# Antibody Fv variants against a Leptolyngbyaceae anti-sigma factor antagonist

The target, an anti-sigma factor antagonist from Leptolyngbyaceae: MTTMQTFYPKRILSSSTTGDLLDGITRSLEAGIANILVDFQHVMFMDSTGLSALVVALKRVRAVNGRLALCHLNGQAYMVLEHSGLDKVFEIYEAPEGFDRALANSPGEPLAK

The starting Fv, with heavy (HC) and light (LC) chains each numbered sequentially: VH: QVQLKESGPGLVAPSQSLSITCTVSGFSLTSYDVNWVRQPPGKGLEWLGMISSDGSTYYNSALKSRLSISKDNSKSQVFLKMNSLHTDDTARYYCARSLLRVIDYWGQGTTLTVSS VL: DIQMTQSPASLSASVGETVTITCRASGNIDEVLAWYQQKQGKSPQLLVYYDFVRADGVPSRFSGSGSGTQYSLKINSLQPEDFGSYYCQHGYSYPLTFGGGTKLEIK

Co-folded model of the target and the binder:
């Protein structure tokens, strides 16, 4: 239950790149890997389309009792989350190790049937 | 404390032009977008357009030819102009702050009556 | 342009009941949907944004849900202060559009 799948969006998370991220996450969920990390280490810019894709991803992951986390947020991407109030909705870690520790301490929670 | 306040003429004759000023406080026009929304008496909300933090503008497709939105960042003011008024333009006009296309704070609104 | 179809246009319910208001978008809006409350004679106020996220200070009896083109606002255990009008709004693309509104009357 501590197995996770990490995704690395490209430098720009926007309408041209969000489809690949969502497809990848969906395939991971279909394969039974529901602990998902999105690592922003390469991301320089995220717009409202990128933000909405993260919300869609979160809902898809939660629908299968999984967990979605973000890490390595840069200043611009973090500012977008903070200003929209979504920094309080997502799990955010400085690095992947933060999510690894969180999964080990609190393995998945049940959802209502 | 975020506030927006609309100021306009109240009564205008048909075929003339409308000018409404939105004065904002508690935030910078370089950090947030401002939208114009109107509501005819007893009816729903209609988005008119917006000016973004960077100065880009977007307009309601049906009204685009009659609308102009501009701002003065140093005076914390946003301006709505609407030409060729007709009685169907009678409504309460709001300015409202947004970020990433989510409107979070609204002004009190100002009423415009278009009548001969 | 994306059109928002909101239903019902009016609704009458008693205190303590649970009500649901729906919005359908003419195209996919990727969860970029907000709900506003407008009390009689007042400006609209944000209740919910990005489908399910409650604005600060909004009671937990308000909840949003949906996906794709179909969205709902649910009000559990209706209170006297909840009467008024409710509007959905998509923020997926410009132009922004509102639903036609729902007038909620409390018996």
């Amino acid at each position: 239950m501590t197995t996770m799948q990490t995704f690395y969006p490209k430098r720009i998370l926007s309408s041209s790149t969000t489809g690949d991220l969502l497809d990848g996450i969906t395939r991971s969920l279909e394969a039974g890997i529901a602990n998902i990390l999105v690592d922003f280490q390469h991301v320089m810019f995220m717009d409202s389309t990128g933000l909405s894709a993260l919300v869609v991803a979160l809902k898809r992951v939660r629908a299968v009792n999984g967990r979605l986390a973000l890490c390595h947020l840069n200043g611009q991407a973090y500012m977008v989350l903070e200003h929209s109030g979504l920094d309080k909705v997502f799990e955010i870690y400085e690095a992947p190790e933060g999510f690894d520790r969180a999964l080990a301490n609190s393995p998945g929670e049940p959802l209502a049937k | 404390q975020v506030q927006l306040k609309e100021s306009g003429p109240g009564l205008v004759a048909p075929s003339q032009s409308l000018s409404i000023t939105c004065t904002v406080s508690g935030f910078s026009l370089t950090s947030y977008d401002v939208n114009w929304v109107r509501q005819p008496p007893g009816k729903g909300l209609e988005w008119l357009g917006m000016i973004s933090s960077d100065g880009s503008t977007y307009y309601n497709s049906a009204l685009k030819s009659r609308l102009s939105i501009s701002k003065d960042n140093s005076k914390s003011q946003v301006f709505l102009k609407m030409n060729s008024l007709h009685t169907d333009d009678t409504a309460r006009y709001y300015c409202a702050r947004s970020l990433l296309r989510v409107i979070d704070y609204w002004g009190q609104g100002t009423t415009l009556t278009v009548s001969s | 342009d994306i059109q928002m179809t909101q239903s019902p246009a009016s609704l009458s319910a008693s205190v303590g009941e649970t009500v649901t208001i729906t919005c359908r978008a003419s195209g996919n809006i990727d969860e970029v949907l907000a709900w506003y409350q407008q009390k009689q004679g007042k400006s609209p106020q944000l209740l919910v944004y990005y489908d399910f996220v409650r604005a600060d200070g909004v009671p937990s009896r308000f909840s949003g849900s949906g996906s794709g083109t179909q969205y709902s606002l649910k009000i559990n255990s209706l209170q006297p202060e909840d009467f008024g009008s409710y509007y959905c709004q998509h923020g997926y693309s410009y132009p922004l559009t509102f639903g036609g509104g729902t007038k909620l009357e409390i018996k």

Nothing was measured in a laboratory: every structure was computed, and every effect was judged from the predicted interface.

## Variant 1: HC L99E and HC R101N

In CDR-H3 of the starting design, the first incumbent, HC Leu99 lay against target His83 and HC Arg101 hydrogen-bonded to target Ser48. Predicted affinity fell sharply with the two mutations. No reliable binding mode emerged, so the cost of charging a hydrophobic position could not be separated from that of shortening the arginine.

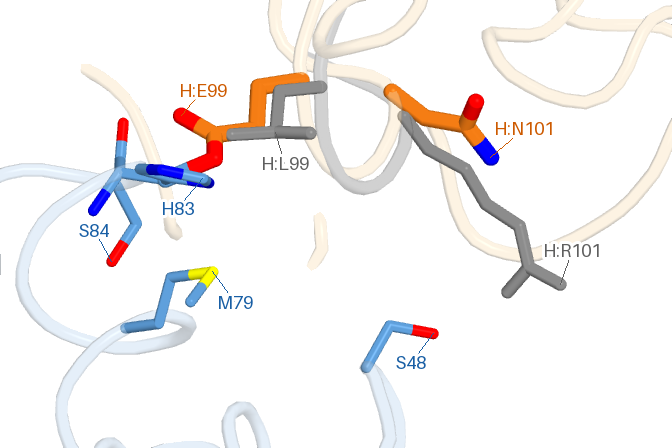
HC L99E and R101N near target Ser48 and His83, with old side chains gray, new ones orange and target residues blue. Only one of the repeated predictions is pictured each time, with dashes for its possible hydrogen bonds; some don't hold up in repeat predictions, and the text doesn't count them.

## Variant 2: LC V32T and LC Y50L

LC Val32 in CDR-L1 grazed target Ser52, while LC Tyr50 in CDR-L2 covered target Leu51, Ser52, Val55 and Leu86. Replacing both was expected to hurt badly. The complex could not be modelled with confidence. Leucine may have been too small for that largely hydrophobic patch, although the polar threonine could also have contributed.

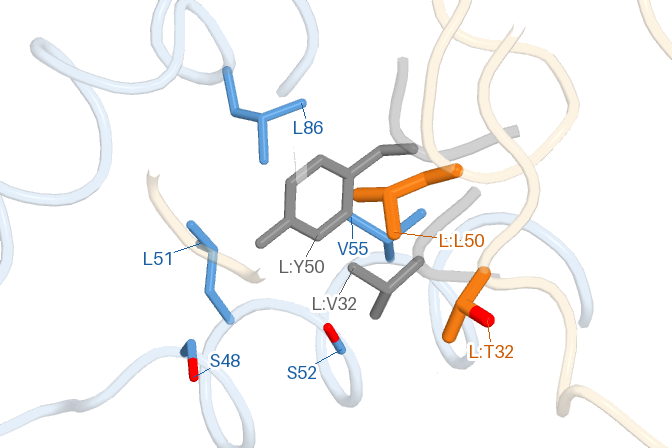
LC Y50L and V32T beside target Leu51, Ser52, Val55 and Leu86.

## Variant 3: HC L100I and LC F52D

HC Leu100 in CDR-H3 rested on target Ser48, and LC Phe52 in CDR-L2 on target Lys59 and Val89. This variant suffered a large drop in predicted affinity and had no dependable pose. A carboxylate beside Val89 seemed the harsher change, but isoleucine's different branching was not tested separately.

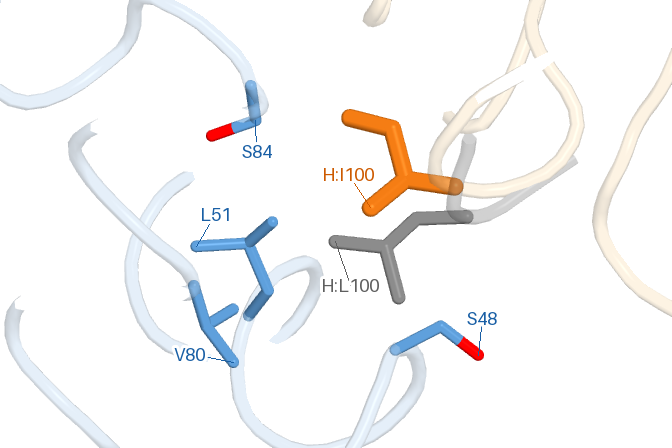
HC L100I, overlaid on the incumbent's pose, near target Ser48, Leu51 and Val80.

## Variant 4: HC R101K and LC I29E

HC Arg101 supplied a hydrogen bond to target Ser48, whereas LC Ile29 in CDR-L1 made no consistent contact. Predicted affinity rose, and both mutations entered the incumbent.

HC Lys101 kept the bond and LC Glu29 stayed off the target, but neighbouring contacts shifted. LC Asp30 now met target Val56 and formed a salt bridge with target Arg60. LC Glu31 traded its Val56 contact and its salt bridge to target Lys59 for a backbone hydrogen bond with that lysine, and LC Tyr50 lost its packing on target Ser52. A repositioned CDR-L1 may have explained the gain, though neither mutation could be credited alone.

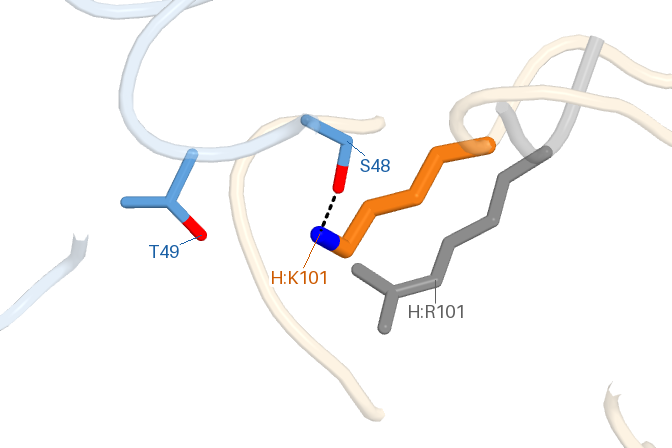
HC R101K next to target Ser48 and Thr49.

## Variant 5: HC K101S and LC Y49K

HC Lys101 hydrogen-bonded to target Ser48. LC Tyr49, a framework residue, leaned on target Ser84 and bonded to its backbone. Predicted affinity was essentially unchanged, so the incumbent stayed. HC Ser101 only brushed Ser48, LC Lys49 preserved the backbone bond without the packing, and LC Tyr92 left target Val56. Neither the HC Lys101 bond nor the LC Tyr49 ring appeared essential.

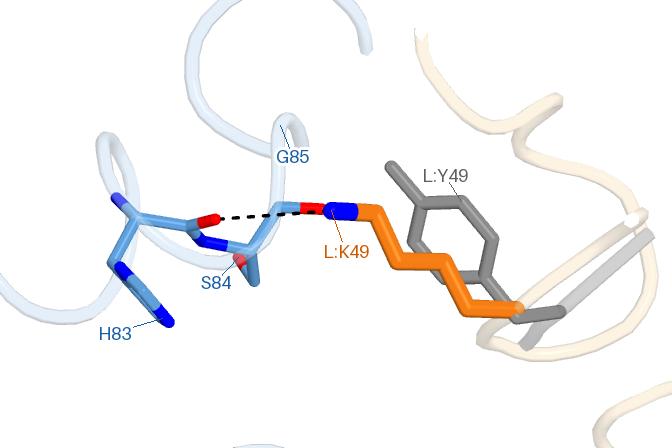
LC Y49K alongside target His83, Ser84 and Gly85.

## Variant 6: LC D30A and LC V53D

LC Asp30 touched target Val56 and paired with target Arg60, while LC Val53 in CDR-L2 skimmed target Leu86 and Val89. The combination was expected to be very damaging, and no trustworthy complex resulted. It removed a charge that had a partner and added one beside hydrophobic side chains, either of which could have been costly.

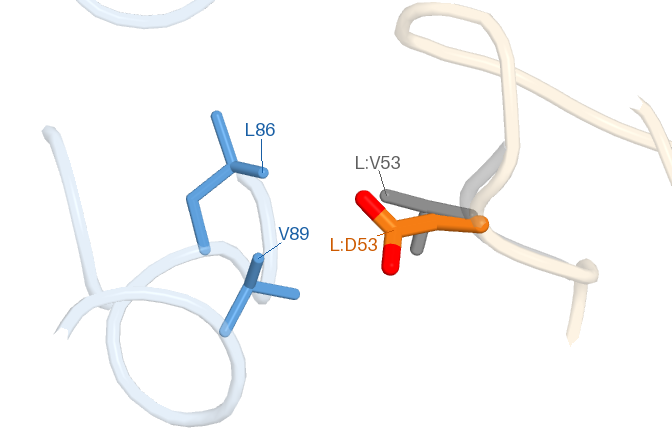
LC V53D, overlaid on the incumbent's pose, near target Leu86 and Val89.

## Variant 7: LC D30E and LC V32S

LC Asp30 held the Val56 and Arg60 contacts on the target, and LC Val32 sat against target Ser52. Predicted affinity fell steeply. LC Glu30 only grazed its former partners, and LC Ser32 had no lasting contact. The LC Glu31 backbone bond and the packing of LC Tyr92 on target Val56 also disappeared, although LC Val53 gained target Val89. Keeping the negative charge was not enough, which suggested that side-chain length and shape mattered in CDR-L1.

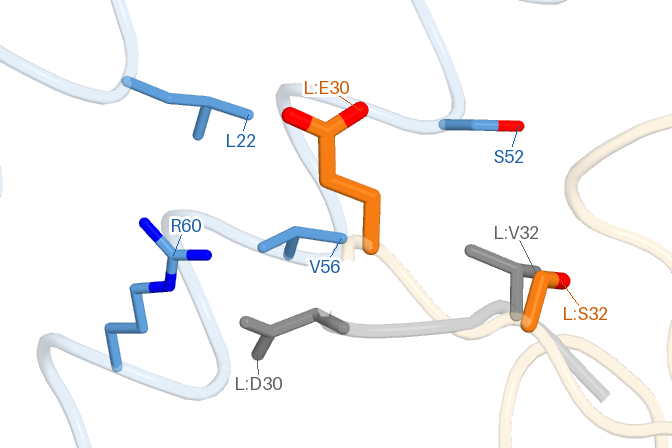
LC D30E and V32S facing target Ser52, Val56 and Arg60.

## Variant 8: LC F52K and LC G91L

LC Phe52 lay on target Val89, and LC Gly91 in CDR-L3 made slight contact with target Ser52. The pair was expected to hurt, and the incumbent was retained. LC Lys52 came close to target Arg62, so repulsion probably replaced a useful hydrophobic contact. LC Leu91 remained marginal, and HC Lys101 lost its bond to target Ser48.

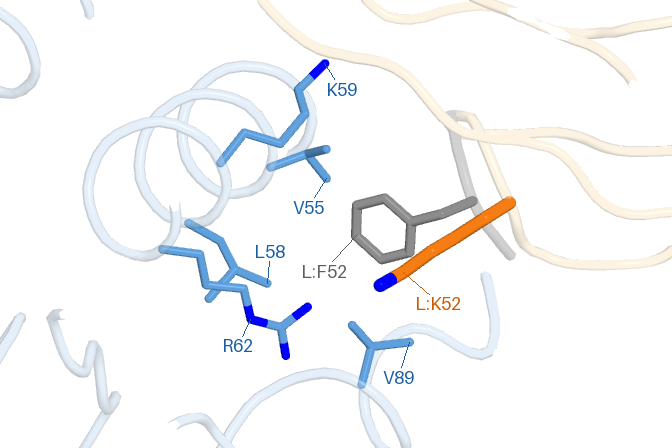
LC F52K among target Lys59, Arg62 and Val89.

## Variant 9: LC Y50E and LC V53T

LC Tyr50 covered target Leu51, Val55 and Leu86, with LC Val53 lightly touching target Leu86 and Val89. A severe loss of predicted affinity followed, with no credible pose. Both mutations brought polar groups to a hydrophobic surface, where the cost of shedding water would probably go unrepaid.

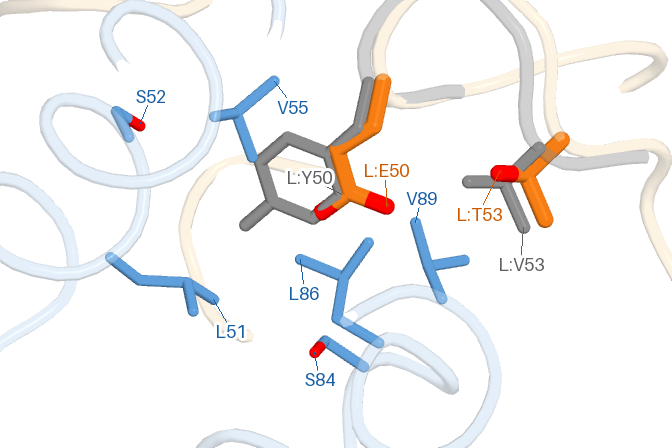
LC Y50E and V53T by target Leu51, Val55, Leu86 and Val89.

## Variant 10: HC L100D and LC V32F

HC Leu100 nestled against target Ser48 and Val80, and LC Val32 against target Ser52. These mutations were expected to weaken binding greatly. The prediction settled on no convincing arrangement. Aspartate may have been a poor partner for Val80, or phenylalanine too bulky for the valine's space.

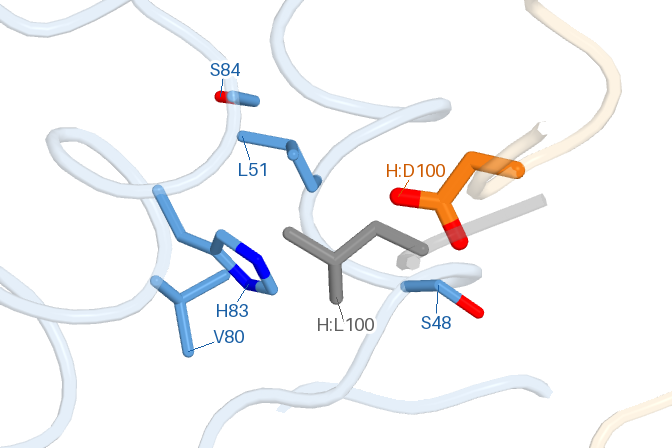
HC L100D near target Ser48, Leu51 and Val80.

## Variant 11: LC G91I and LC Y92G

In CDR-L3, LC Gly91 grazed target Ser52, while LC Tyr92 made fuller contact with target Ser52 and Val56. Predicted affinity rose, making this variant the incumbent. LC Ile91 still only grazed Ser52, and LC Gly92 brushed target Thr49 and Ser52. These sparser contacts did not explain the gain; moving the bulk along by one position may have changed how the loop sat.

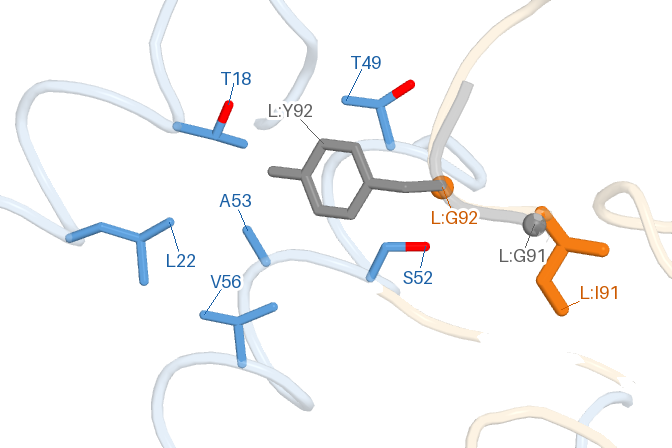
LC Y92G and G91I opposite target Thr49, Ser52 and Val56.

## Variant 12: LC E31D and LC F52L

LC Glu31 made a backbone hydrogen bond with target Lys59, and LC Phe52 rested against the same lysine. The two mutations were expected to help, and both were carried forward.

LC Asp31 kept the bond, and LC Leu52 lightly touched target Val55, Leu58, Arg62 and Val89. LC Val53 gained packing on target Gly85, while HC Lys101 lost a bond to target Thr49 and LC Asp30 left target Val56. The smaller leucine may have let CDR-L2 seat better, but its effect was not isolated.

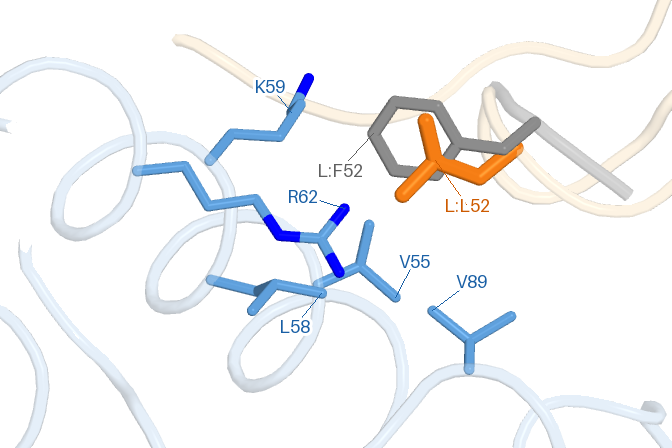
LC F52L amid target Val55, Leu58, Lys59, Arg62 and Val89.

## Variant 13: LC V32T and LC V53N

LC Val32 was in contact with target Ser52 and Val55, and LC Val53 with target Gly85 and Leu86. Predicted affinity dropped heavily.

LC Thr32 retained its packing and added a hydrogen bond to Ser52, but LC Asn53 only skimmed target Leu86 and Val89. LC Tyr50 lost target Ser84, which HC Leu100 picked up, and the HC Lys101 and LC Asp30 contacts with target Thr49 and Val56 returned. Poorer hydrophobic packing at LC position 53 was a plausible cause, though threonine had also appeared in the much weaker-ranked variant 2.

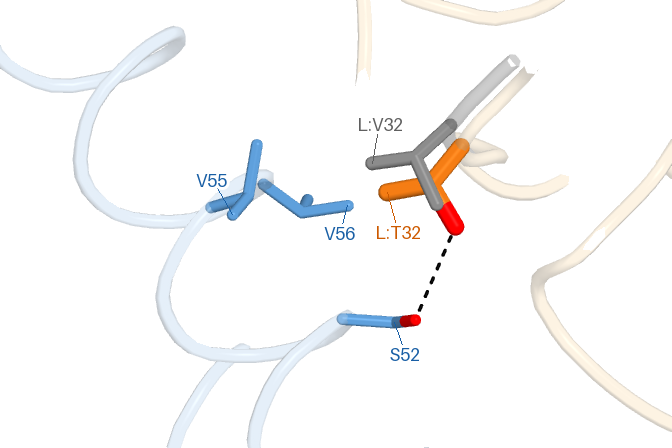
LC V32T against target Ser52, Val55 and Val56.

## Variant 14: LC Y50G and LC D51N

LC Tyr50 spanned target Leu51, Ser52, Ser84 and Leu86, and its neighbour LC Asp51 lay against target Lys59 in a salt bridge. The changes were expected to hurt severely, and no reliable complex was obtained. Deleting the ring and neutralizing the acid probably stripped CDR-L2 of both its main packing and its charge pairing.

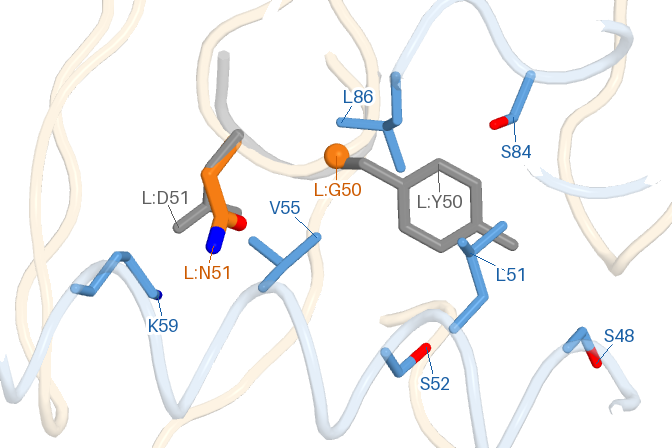
LC Y50G and D51N, overlaid on the incumbent's pose, near target Leu51, Lys59, Ser84 and Leu86.

## Variant 15: HC K101R and LC L52F

These mutations restored two starting residues, replacing HC Lys101, which bonded to target Ser48, and LC Leu52, which grazed target Val55, Leu58, Arg62 and Val89. Predicted affinity fell a long way.

HC Arg101 bonded to target Ser48 and Thr49 and leaned on Ser48, LC Phe52 met Val89, and LC Asp30 regained target Val56. However, LC Tyr50 lost target Ser84 and LC Val53 lost target Gly85. As in variant 13, looser seating of CDR-L2 may have outweighed the added contacts.

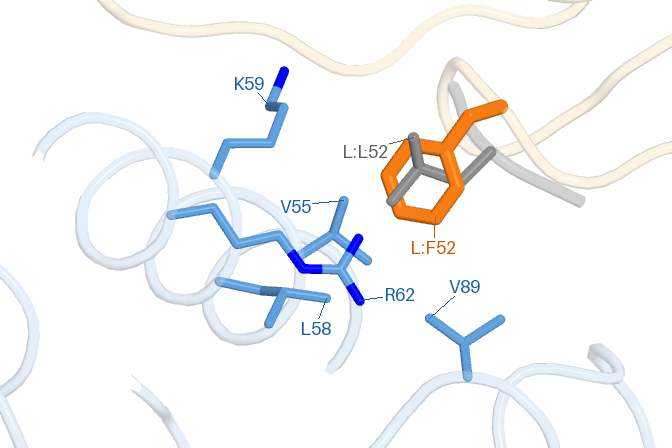
LC L52F near target Val55, Leu58, Lys59 and Val89.

## Variant 16: LC V32L and LC L52Y

LC Val32 pressed on target Ser52 and Val55, while LC Leu52 lightly contacted target Val55, Leu58, Arg62 and Val89. Enlarging both was expected to do major harm. No pose could be assigned confidently, and crowding around Val55 was one possible reason.

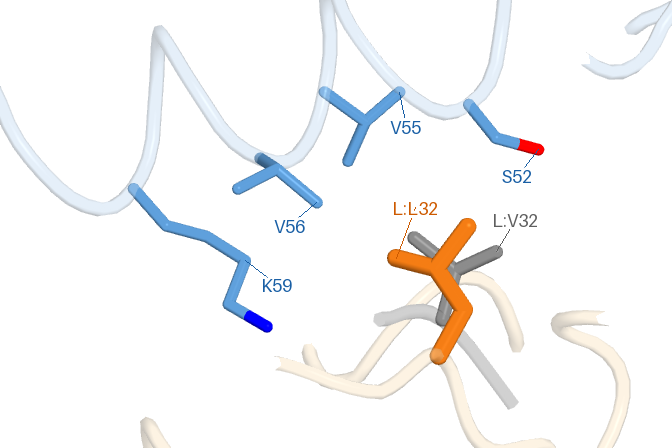
LC V32L facing target Ser52, Val55 and Val56.

## Variant 17: LC Y49N and LC L52W

LC Tyr49 lay on target Ser84 and bonded to its backbone, and LC Leu52 sat loosely by target Val55, Leu58, Arg62 and Val89. Predicted affinity declined sharply.

LC Trp52 packed broadly over target Val55, Leu58, Lys59 and Val89, LC Asp30 regained target Val56, and LC Tyr71 bonded to Lys59. LC Asn49, however, hardly reached Ser84 and lost the backbone bond that lysine had kept in variant 5. That loss or the tryptophan's bulk may have been responsible.

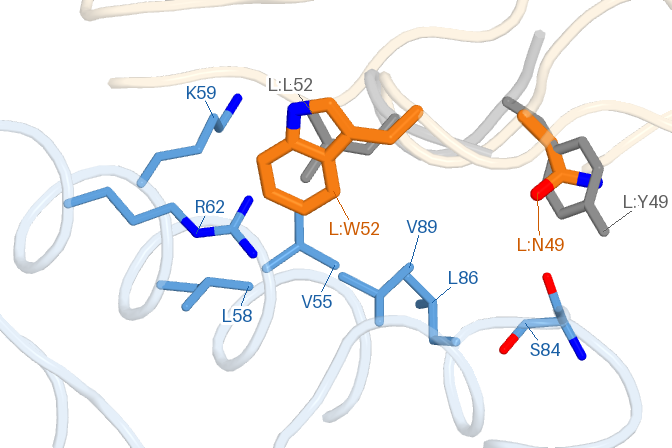
LC L52W and Y49N beside target Val55, Leu58, Lys59, Ser84 and Val89.

## The resulting design and the target's preferences

Variant 12 was the best overall, with a confidently modelled interface and far higher predicted affinity than the start. It carried HC R101K and LC I29E, E31D, F52L, G91I and Y92G.

Its sequence: VH: QVQLKESGPGLVAPSQSLSITCTVSGFSLTSYDVNWVRQPPGKGLEWLGMISSDGSTYYNSALKSRLSISKDNSKSQVFLKMNSLHTDDTARYYCARSLLKVIDYWGQGTTLTVSS VL: DIQMTQSPASLSASVGETVTITCRASGNEDDVLAWYQQKQGKSPQLLVYYDLVRADGVPSRFSGSGSGTQYSLKINSLQPEDFGSYYCQHIGSYPLTFGGGTKLEIK

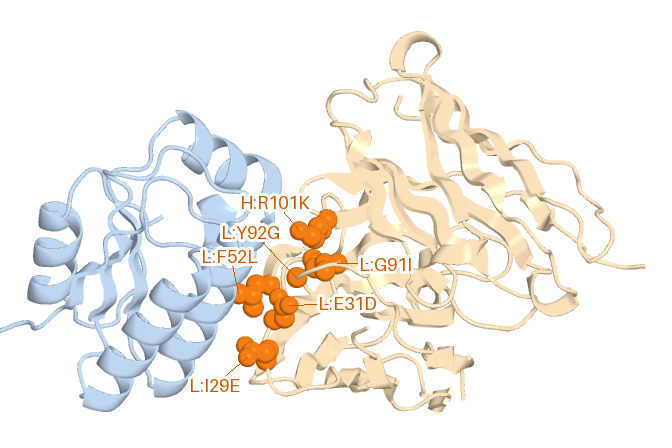
The whole final complex, with the target pale blue, the binder pale orange and side chains that differ from the start as orange spheres.

Because mutations came in pairs, preferences at single positions remained inferences. The predictions favored a mostly light-chain interface on a helical surface, with hydrophobic packing at its centre. LC Tyr50 supplied a large ring over target Leu51 and Leu86, flanked by compact valines at LC 32 and 53 against target Val55 and the Gly85–Leu86 stretch. HC Leu100 covered target Ser48 and Val80. At LC 52, leucine was in the best design, phenylalanine was tolerated earlier, and charged or larger residues appeared only in poorer variants.

The target's basic edge favored short acids: LC Asp30 for Arg60 and LC Asp51 for Lys59, with LC Asp31 adding a backbone bond. LC 49 appeared to need a hydrogen-bond donor long enough to reach the backbone of target Ser84. HC 101 tolerated lysine or serine, and CDR-L3 did better with LC Ile91 and Gly92 together.

The predictions argued against shrinking LC Tyr50, placing polar or charged groups on the hydrophobic patch, changing the size of LC Val32, and putting a positive charge near target Arg62. Extra hydrogen bonds or broader packing did not rescue variants that loosened the hold on target Ser84 and Gly85.